The target is a PRC-barrel domain-containing protein from Gammaproteobacteria.

Target sequence: MYTLTHDGDKVGTTKLERGDPTIHAVSGLFDNVGGAKALAGWIKSIGGEEDNGVVFIVLNDAFTLVDHAGNTIKFAEGNLIAVPGEDEAFLDITGLSAEDYHTYFAKHVSAMSDDS

Starting minibinder sequence: SSKIIFFRIRMESKEKLRRALEFVLYEAREFMKNYASEETIKRVERRIRKIFSKLLKLPILGATLFLLVSKKGEVYYYVRHGNKWIPPKV

This is the structural model for those sequences.
Amino acid sequence: MYTLTHDGDKVGTTKLERGDPTIHAVSGLFDNVGGAKALAGWIKSIGGEEDNGVVFIVLNDAFTLVDHAGNTIKFAEGNLIAVPGEDEAFLDITGLSAEDYHTYFAKHVSAMSDDS
Amino acid sequence: SSKIIFFRIRMESKEKLRRALEFVLYEAREFMKNYASEETIKRVERRIRKIFSKLLKLPILGATLFLLVSKKGEVYYYVRHGNKWIPPKV
Repeated sequence: MYTLTHDGDKVGTTKLERGDPTIHAVSGLFDNVGGAKALAGWIKSIGGEEDNGVVFIVLNDAFTLVDHAGNTIKFAEGNLIAVPGEDEAFLDITGLSAEDYHTYFAKHVSAMSDDS
Repeated sequence: SSKIIFFRIRMESKEKLRRALEFVLYEAREFMKNYASEETIKRVERRIRKIFSKLLKLPILGATLFLLVSKKGEVYYYVRHGNKWIPPKV
């Protein structure tokens, strides 16, 4: 379980259950208070964009990804994505170091395979 | 389980985009097959092909397509390069 913070405040959590090891990328369903509609409103209030039913923001330096123990996980790029019409949200992270990828994400489970 | 299948597709080359299209079409159909009509699935496939056709004409190398498909046939997408959102009409 991983936590996303913004200016020190918890935004929500995710398992980052999907990955692409060739580019050290992970993504997963994002869980927050108020669901995807509340998240979409918040994203827009801090400079996020909306297009074609998706509300999204590129993660800047105000965002921090932390593990269950509070350790910071560094990454090159990130996107926080809300789909209010479906009441679902996603966190997408790319450019993890090889060391962090192997420490945290050596075992990946696709979000679609979780239904078995 | 999620109501949406999520794809991240890096624009590394036209050849990789063509292969990604085939993968996305297969996975979207499998995701929808027990929840949407064949008519809906075919409509979604046409929309996905149209999105990819635009990108194949003017690929932005290093950009990423984020594509989301619901079980009921809603299609959502955006394209990003670095810290910039790339509007589909500009």

Every structure and binding effect described here is a computational prediction, not a measurement.

The first variant changes the starting binder by I5Y, L68V and Y76A. I5 has no lasting target contact, L68 rests on target F90, and Y76 covers target G53, V54, V83 and E86, hydrogen bonding to the last. Together these changes compromise predicted affinity, and the start remains the incumbent. The binder shifts: Y5 grazes target R18, V68 only brushes I81 and V83, and A76 meets D51 and V54. Shrinking two side chains probably costs nonpolar contact, though their effects cannot be separated.

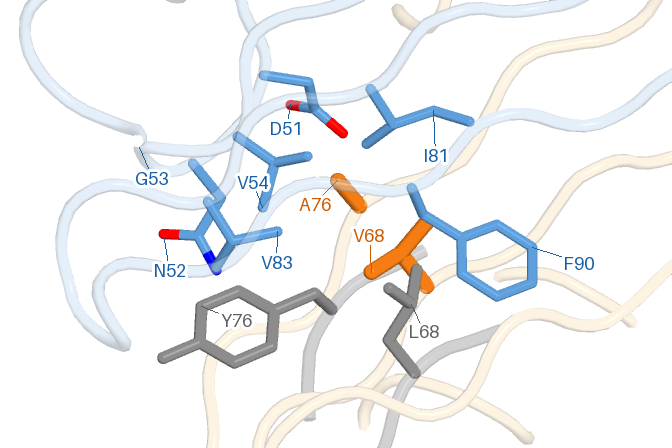
Y76A and L68V near target V54, I81, V83 and F90, with old side chains gray, new ones orange and target residues blue. Each close-up shows one of several predicted models, with close polar atoms joined by dashes; some don't hold up in repeat predictions, and the text doesn't count them.

The next variant combines S70R, G82V and N83D. Binder S70 grazes target E86, G82 grazes V58 and E77, and N83 lies against V58. In the calculation, the combination appears to compromise binding severely, and it is dropped. No reliable binding arrangement emerges, so contacts cannot explain the loss.

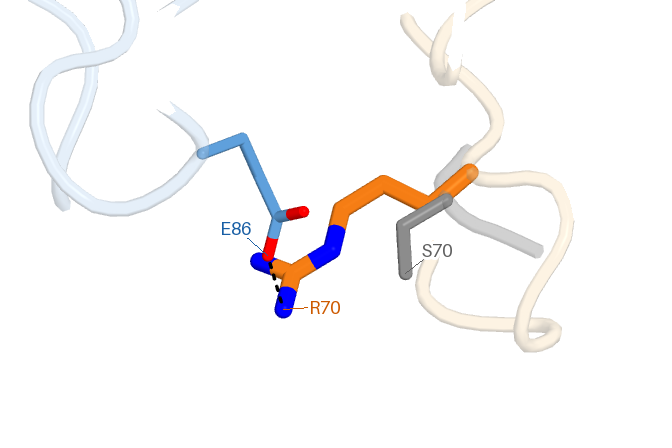
S70R beside target E86.

I4L alters a residue in the binder's first strand that sits against target V83, E86 and F90. There is reason to expect that this change makes binding stronger, and the variant becomes the incumbent. Leucine keeps all three contacts and adds a backbone hydrogen bond to target E88, although binder K3 loses its bond to the E86 backbone. Moving the side chain's branch outward may let the strand settle more comfortably.

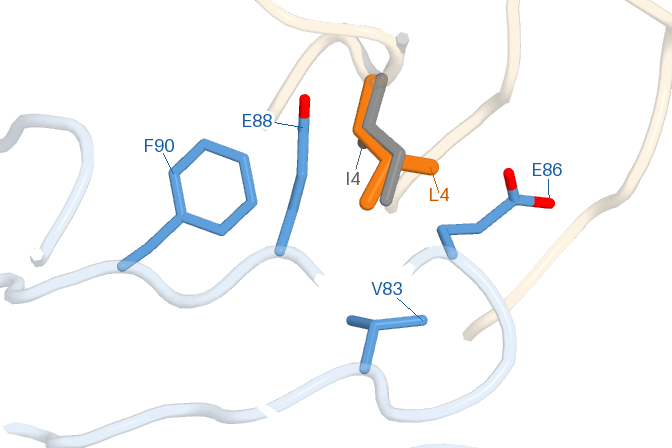
I4L among target V83, E86, E88 and F90.

R8M replaces a binder arginine that forms a salt bridge with target D92 and touches T94. The predicted verdict is improved binding, and M8 is carried forward. Methionine keeps the T94 contact without the charge pair. Elsewhere, binder F66 reaches target F56, and binder Y77 and Y78 gain hydrogen bonds to N52 and E49, respectively, while Y78 leaves I81. The benefit may lie in these wider adjustments.

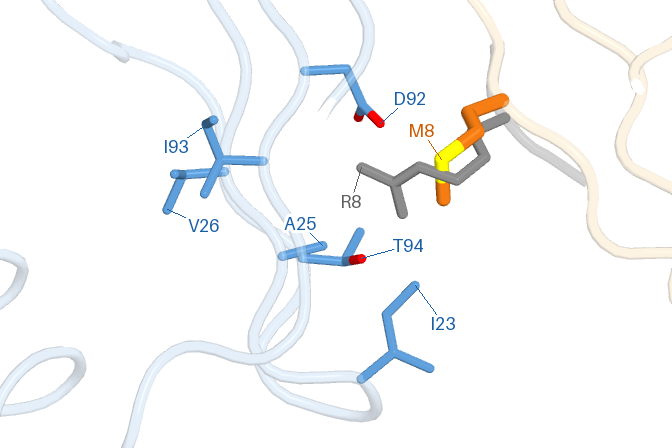
R8M near target I23, A25, D92 and T94.

L4H puts histidine where the binder's leucine meets target V83, E86 and F90. With this change, modelled binding drops sharply, and the incumbent stands. The binder can no longer be placed with confidence. A polar ring is probably a poor partner for the valine and phenylalanine of this patch.

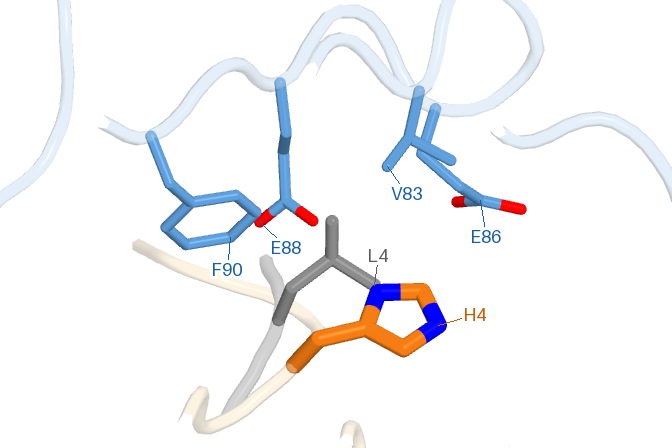
L4H beside target V83, E86, E88 and F90.

S70R now comes alone, replacing the second-strand serine that lightly touches target E86. The bottom line is much poorer predicted binding, so serine stays. No dependable complex is found, and this change alone could account for the result of the earlier trio containing it. Arginine may be too bulky here, despite the opposite charge nearby.

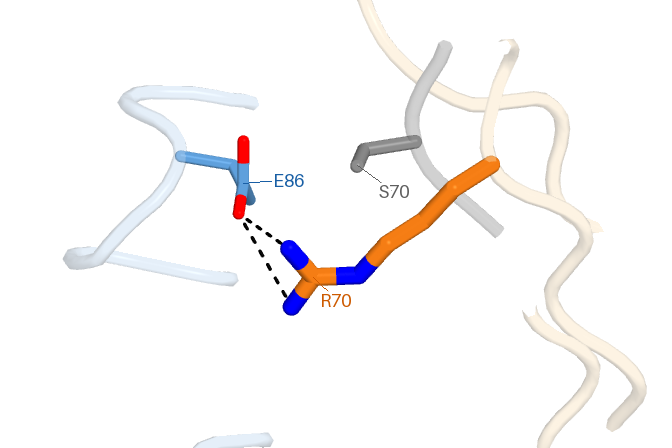
S70R and neighboring target E86.

W85H exchanges a binder loop tryptophan that has no persistent target contact in the incumbent. The change compromises predicted affinity and is not kept. Histidine hydrogen bonds to target E49 and D51 and lies against F56, but the binder shifts, and F66, Y77 and Y78 lose the contacts they gained with R8M. The new bonds apparently fail to repay those losses.

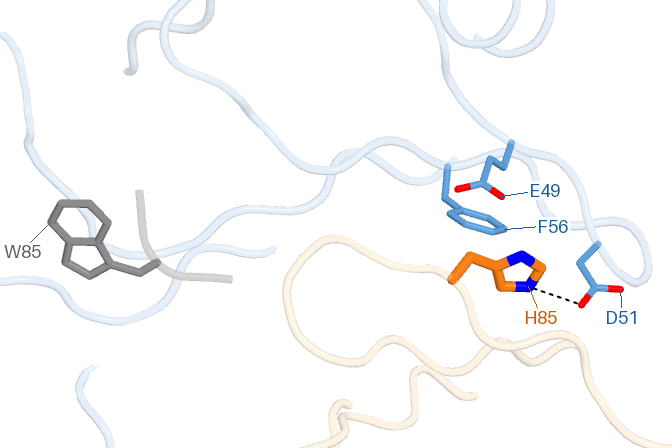
W85H near target E49, D51 and F56, with the old binder superimposed on the new pose.

Another variant joins W85H to F6L and R80L. Binder F6 touches target S27, I81 and F90, while R80 lies on F56 and V58, pairs with E77 and hydrogen bonds to N79. As modelled, the trio appears to boost binding, and all three changes enter the incumbent. In a shifted arrangement, L6 retains target I81 and F90, L80 retains V58, and H85 again engages E49, D51 and F56. Binder Y78 now bonds to N79. Since W85H alone is unfavorable, one or both leucines probably accommodate the histidine or outweigh its cost.

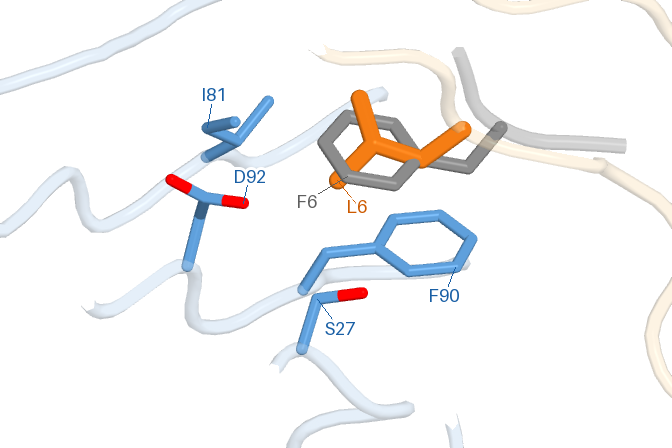
F6L among target S27, I81, F90 and D92.

L4V, Y76F and H85R come together. Binder L4 contacts target V83, E86 and F90; Y76 touches V54 and V83 and bonds to E86; H85 bonds to E49 and D51. There is reason to expect much weaker binding, and the incumbent is unchanged. V4 no longer reaches target V83, and F76, lacking the hydroxyl, loses E86. R85 forms salt bridges with E49 and D51, but these do not rescue the variant. Either loss could matter, and neither is isolated.

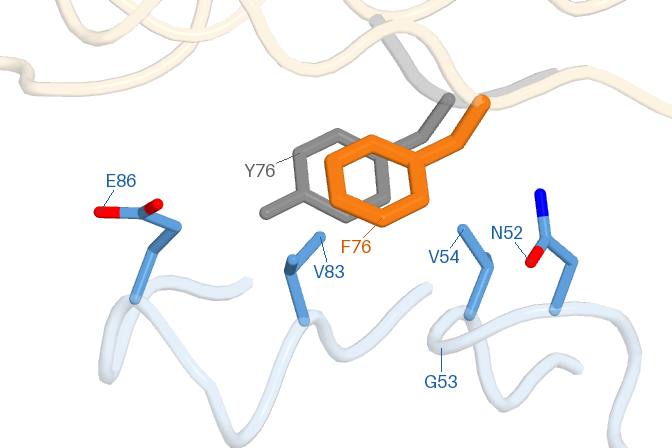
Y76F near target N52, G53, V54, V83 and E86.

Y76I changes only the binder tyrosine that spans target V54, V83 and E86. The computed verdict is greatly worsened binding, so tyrosine stays. Isoleucine touches just N52 and V54, and nearby binder Y78 loses its hold on target N79 and I81. Consistent with the alanine and phenylalanine variants, this position seems to need both the ring's reach and the hydroxyl's bond to E86.

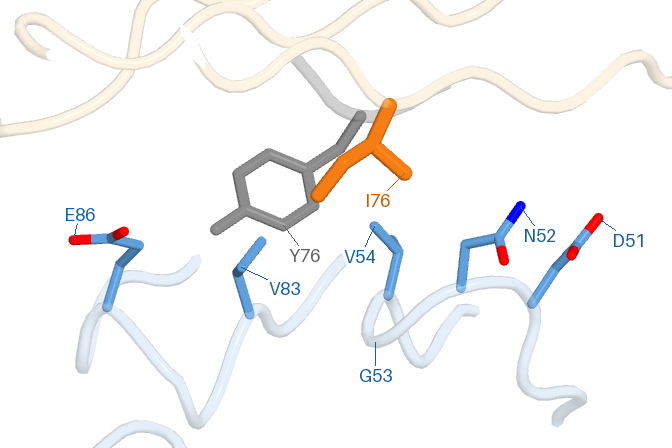
Y76I beside target N52, V54, V83 and E86.

L68I substitutes an isomer for the second-strand leucine resting on target F90. Modelled binding holds about steady, and the incumbent keeps L68. Isoleucine preserves the F90 contact that valine lacks in the first variant, suggesting that size matters more than branching here.

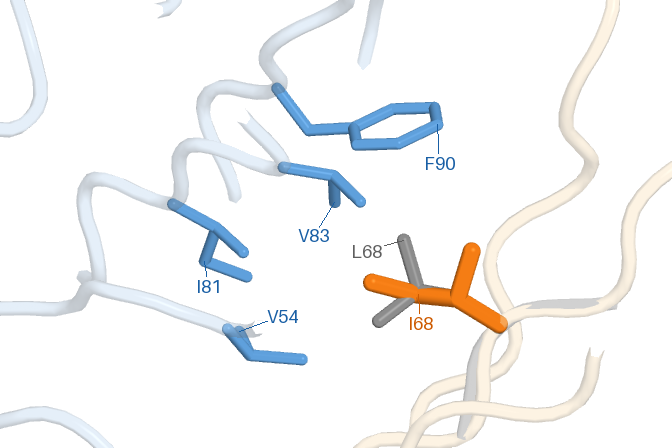
L68I among target V54, I81, V83 and F90.

S2N, M8W and P88R alter three separate binder sites. S2 touches target L29 and hydrogen bonds to E88, M8 now lies against D92, and P88 meets D51. The net prediction is poorer binding, and none is retained. N2 loses the E88 bond, R88 still touches D51, and W8 spreads over I23, D92 and T94, bonding to D92. Binder R10 and Y78 also lose hydrogen bonds, so the tryptophan's broader contact may be offset by disrupted polar pairing.

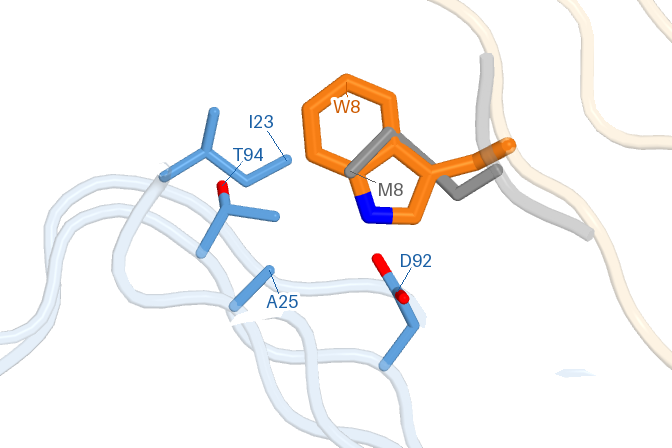
M8W near target I23, A25, D92 and T94.

The next variant carries S2Y, L4R and R10H. Binder S2 and L4 both bond to target E88, with L4 also covering V83 and F90, while R10 pairs with E77 and bonds to T94. In the prediction, these changes appear to compromise binding heavily, and the incumbent stands. No trustworthy arrangement is available to inspect. Placing a charge at position 4's largely nonpolar site is a plausible cause, in keeping with L4H.

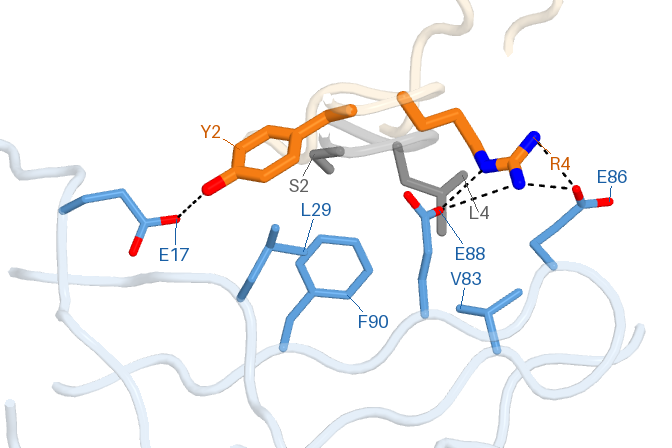
L4R and S2Y near target L29, V83, E86, E88 and F90.

Y77F removes the hydroxyl from a third-strand binder residue that only skims target D51 and V54. There is reason to expect binding that is neither stronger nor weaker, and Y77 remains. Phenylalanine skims the same residues and N52, so this hydroxyl seems to contribute little.

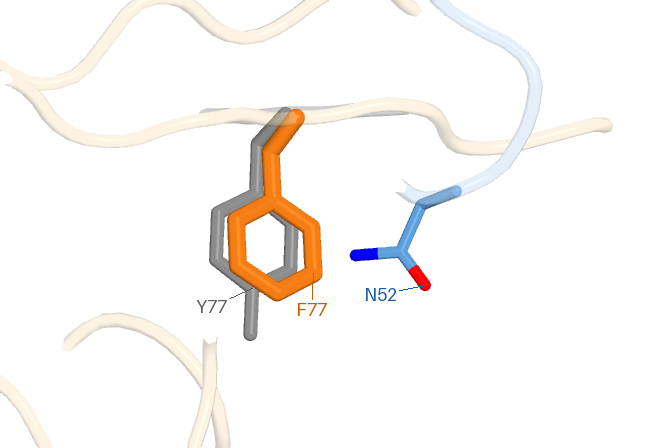
Y77F beside target N52.

R10Y replaces the binder arginine that makes a salt bridge to target E77 and a hydrogen bond to T94. The predicted verdict is steady binding, and the incumbent keeps R10. Tyrosine makes no sustained target contact. The arginine's interactions may bring little net benefit, as often happens when polar groups must give up water to pair.

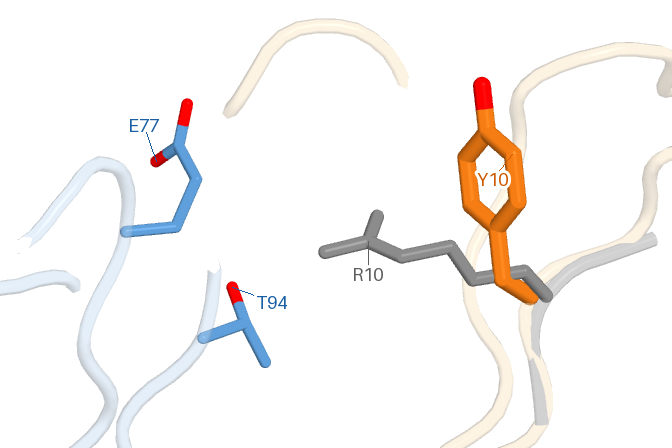
R10Y near target E77 and T94.

L4P places proline where the binder's leucine touches target V83, E86 and F90 and bonds through its backbone to E88. The bottom line is far poorer predicted binding, and leucine stays. Proline, which has no backbone NH, loses the E88 bond as well as the V83 contact. Binder S2 and K3 also lose their hydrogen bonds to E88, although K3 gains a salt bridge there. Proline probably distorts this whole stretch.

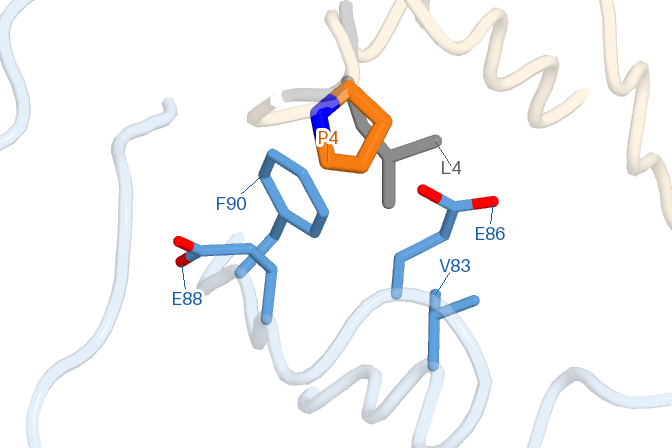
L4P among target V83, E86, E88 and F90.

K3H, L6Q and F66K are combined. Binder K3 bonds through its backbone to target E88, L6 rests on I81 and F90, and F66 covers N79, I81 and D92. The changes greatly compromise predicted affinity and are discarded. H3 keeps the backbone bond, Q6 keeps F90, and K66 pairs with D92, but neither Q6 nor K66 holds I81. Binder L4 and R10 lose polar contacts too. Stripping target I81 of nonpolar partners is a likely contributor.

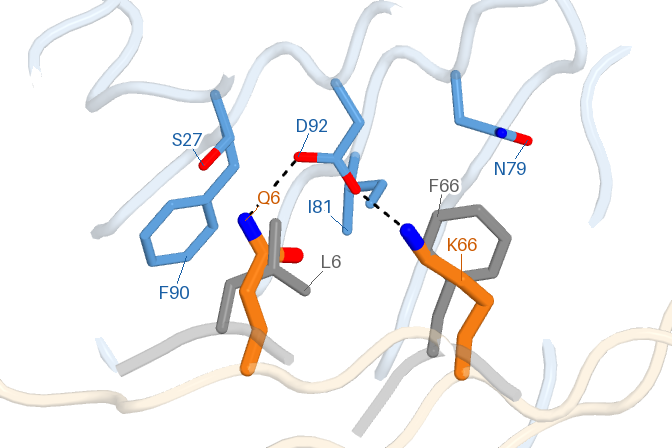
L6Q and F66K near target S27, N79, I81, F90 and D92.

Another variant brings M8R, N83G and P88V. Binder M8 touches target D92, N83 touches V58, and P88 touches D51. As computed, the set appears to boost binding, and it becomes the incumbent. R8 restores the D92 salt bridge and T94 contact, while G83 only brushes V58. The backbones of binder V88 and Y77 both bond to target N52, perhaps helped by the removal of proline's constraint. Because the reverse change, R8M, is favorable in an earlier setting, arginine cannot be given the credit on this evidence.

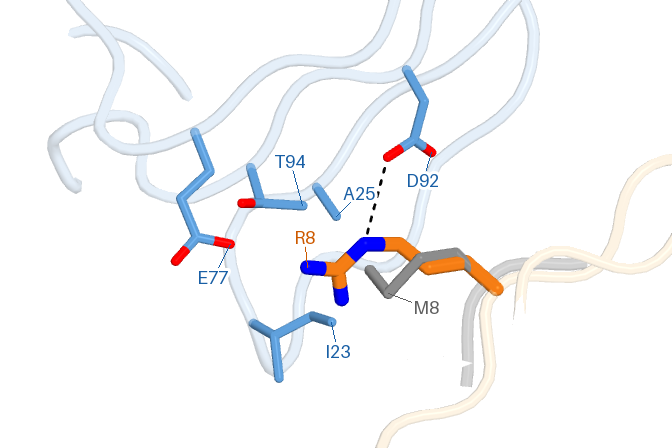
M8R near target I23, A25, E77, D92 and T94.

This incumbent is the best design overall and is predicted to bind far better than the start. It carries I4L, F6L, R80L, N83G, W85H and P88V, with position 8 back at its original arginine.

Final sequence: SSKLILFRIRMESKEKLRRALEFVLYEAREFMKNYASEETIKRVERRIRKIFSKLLKLPILGATLFLLVSKKGEVYYYVLHGGKHIPVKV

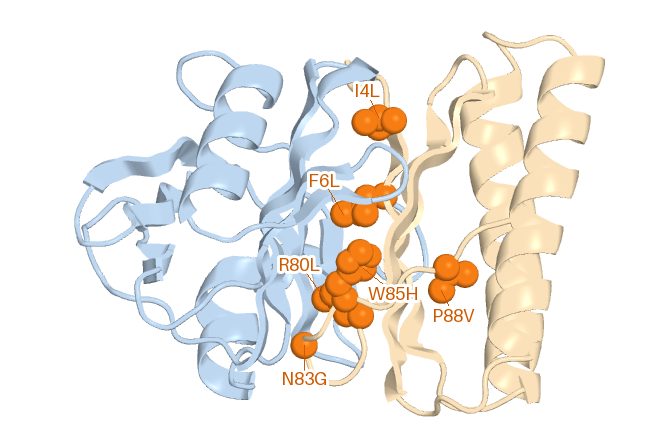
The whole final complex, with the target pale blue, the binder pale orange and side chains that differ from the start as orange spheres.

The predictions favor a binder that covers the target's nonpolar strand residues, especially I81, V83 and F90, and hydrogen bonds to the polar groups around them. The clearest preferences are leucine at binder position 4, against V83 and F90 with its backbone bonded to E88, and tyrosine at 76, reaching V83 and bonding to E86. Nonpolar side chains at binder positions 6, 66 and 68 complete this patch, with leucine or isoleucine serving at 68, while Y78 and L80 extend it over target V54, F56 and V58.

At the edges, the predicted preferences depend on context. Binder H85, facing target E49 and D51, is favored only in company with L6 and L80, and R8, G83 and V88 are favored as a set. Binder position 10 tolerates tyrosine, and 77 tolerates phenylalanine. The predictions argue against polar residues or proline at binder position 4, replacing the tyrosine at 76, arginine in place of the small serine at 70 and, less certainly, polar side chains at 6 and 66. Added salt bridges do not rescue the variants that give up central nonpolar contacts.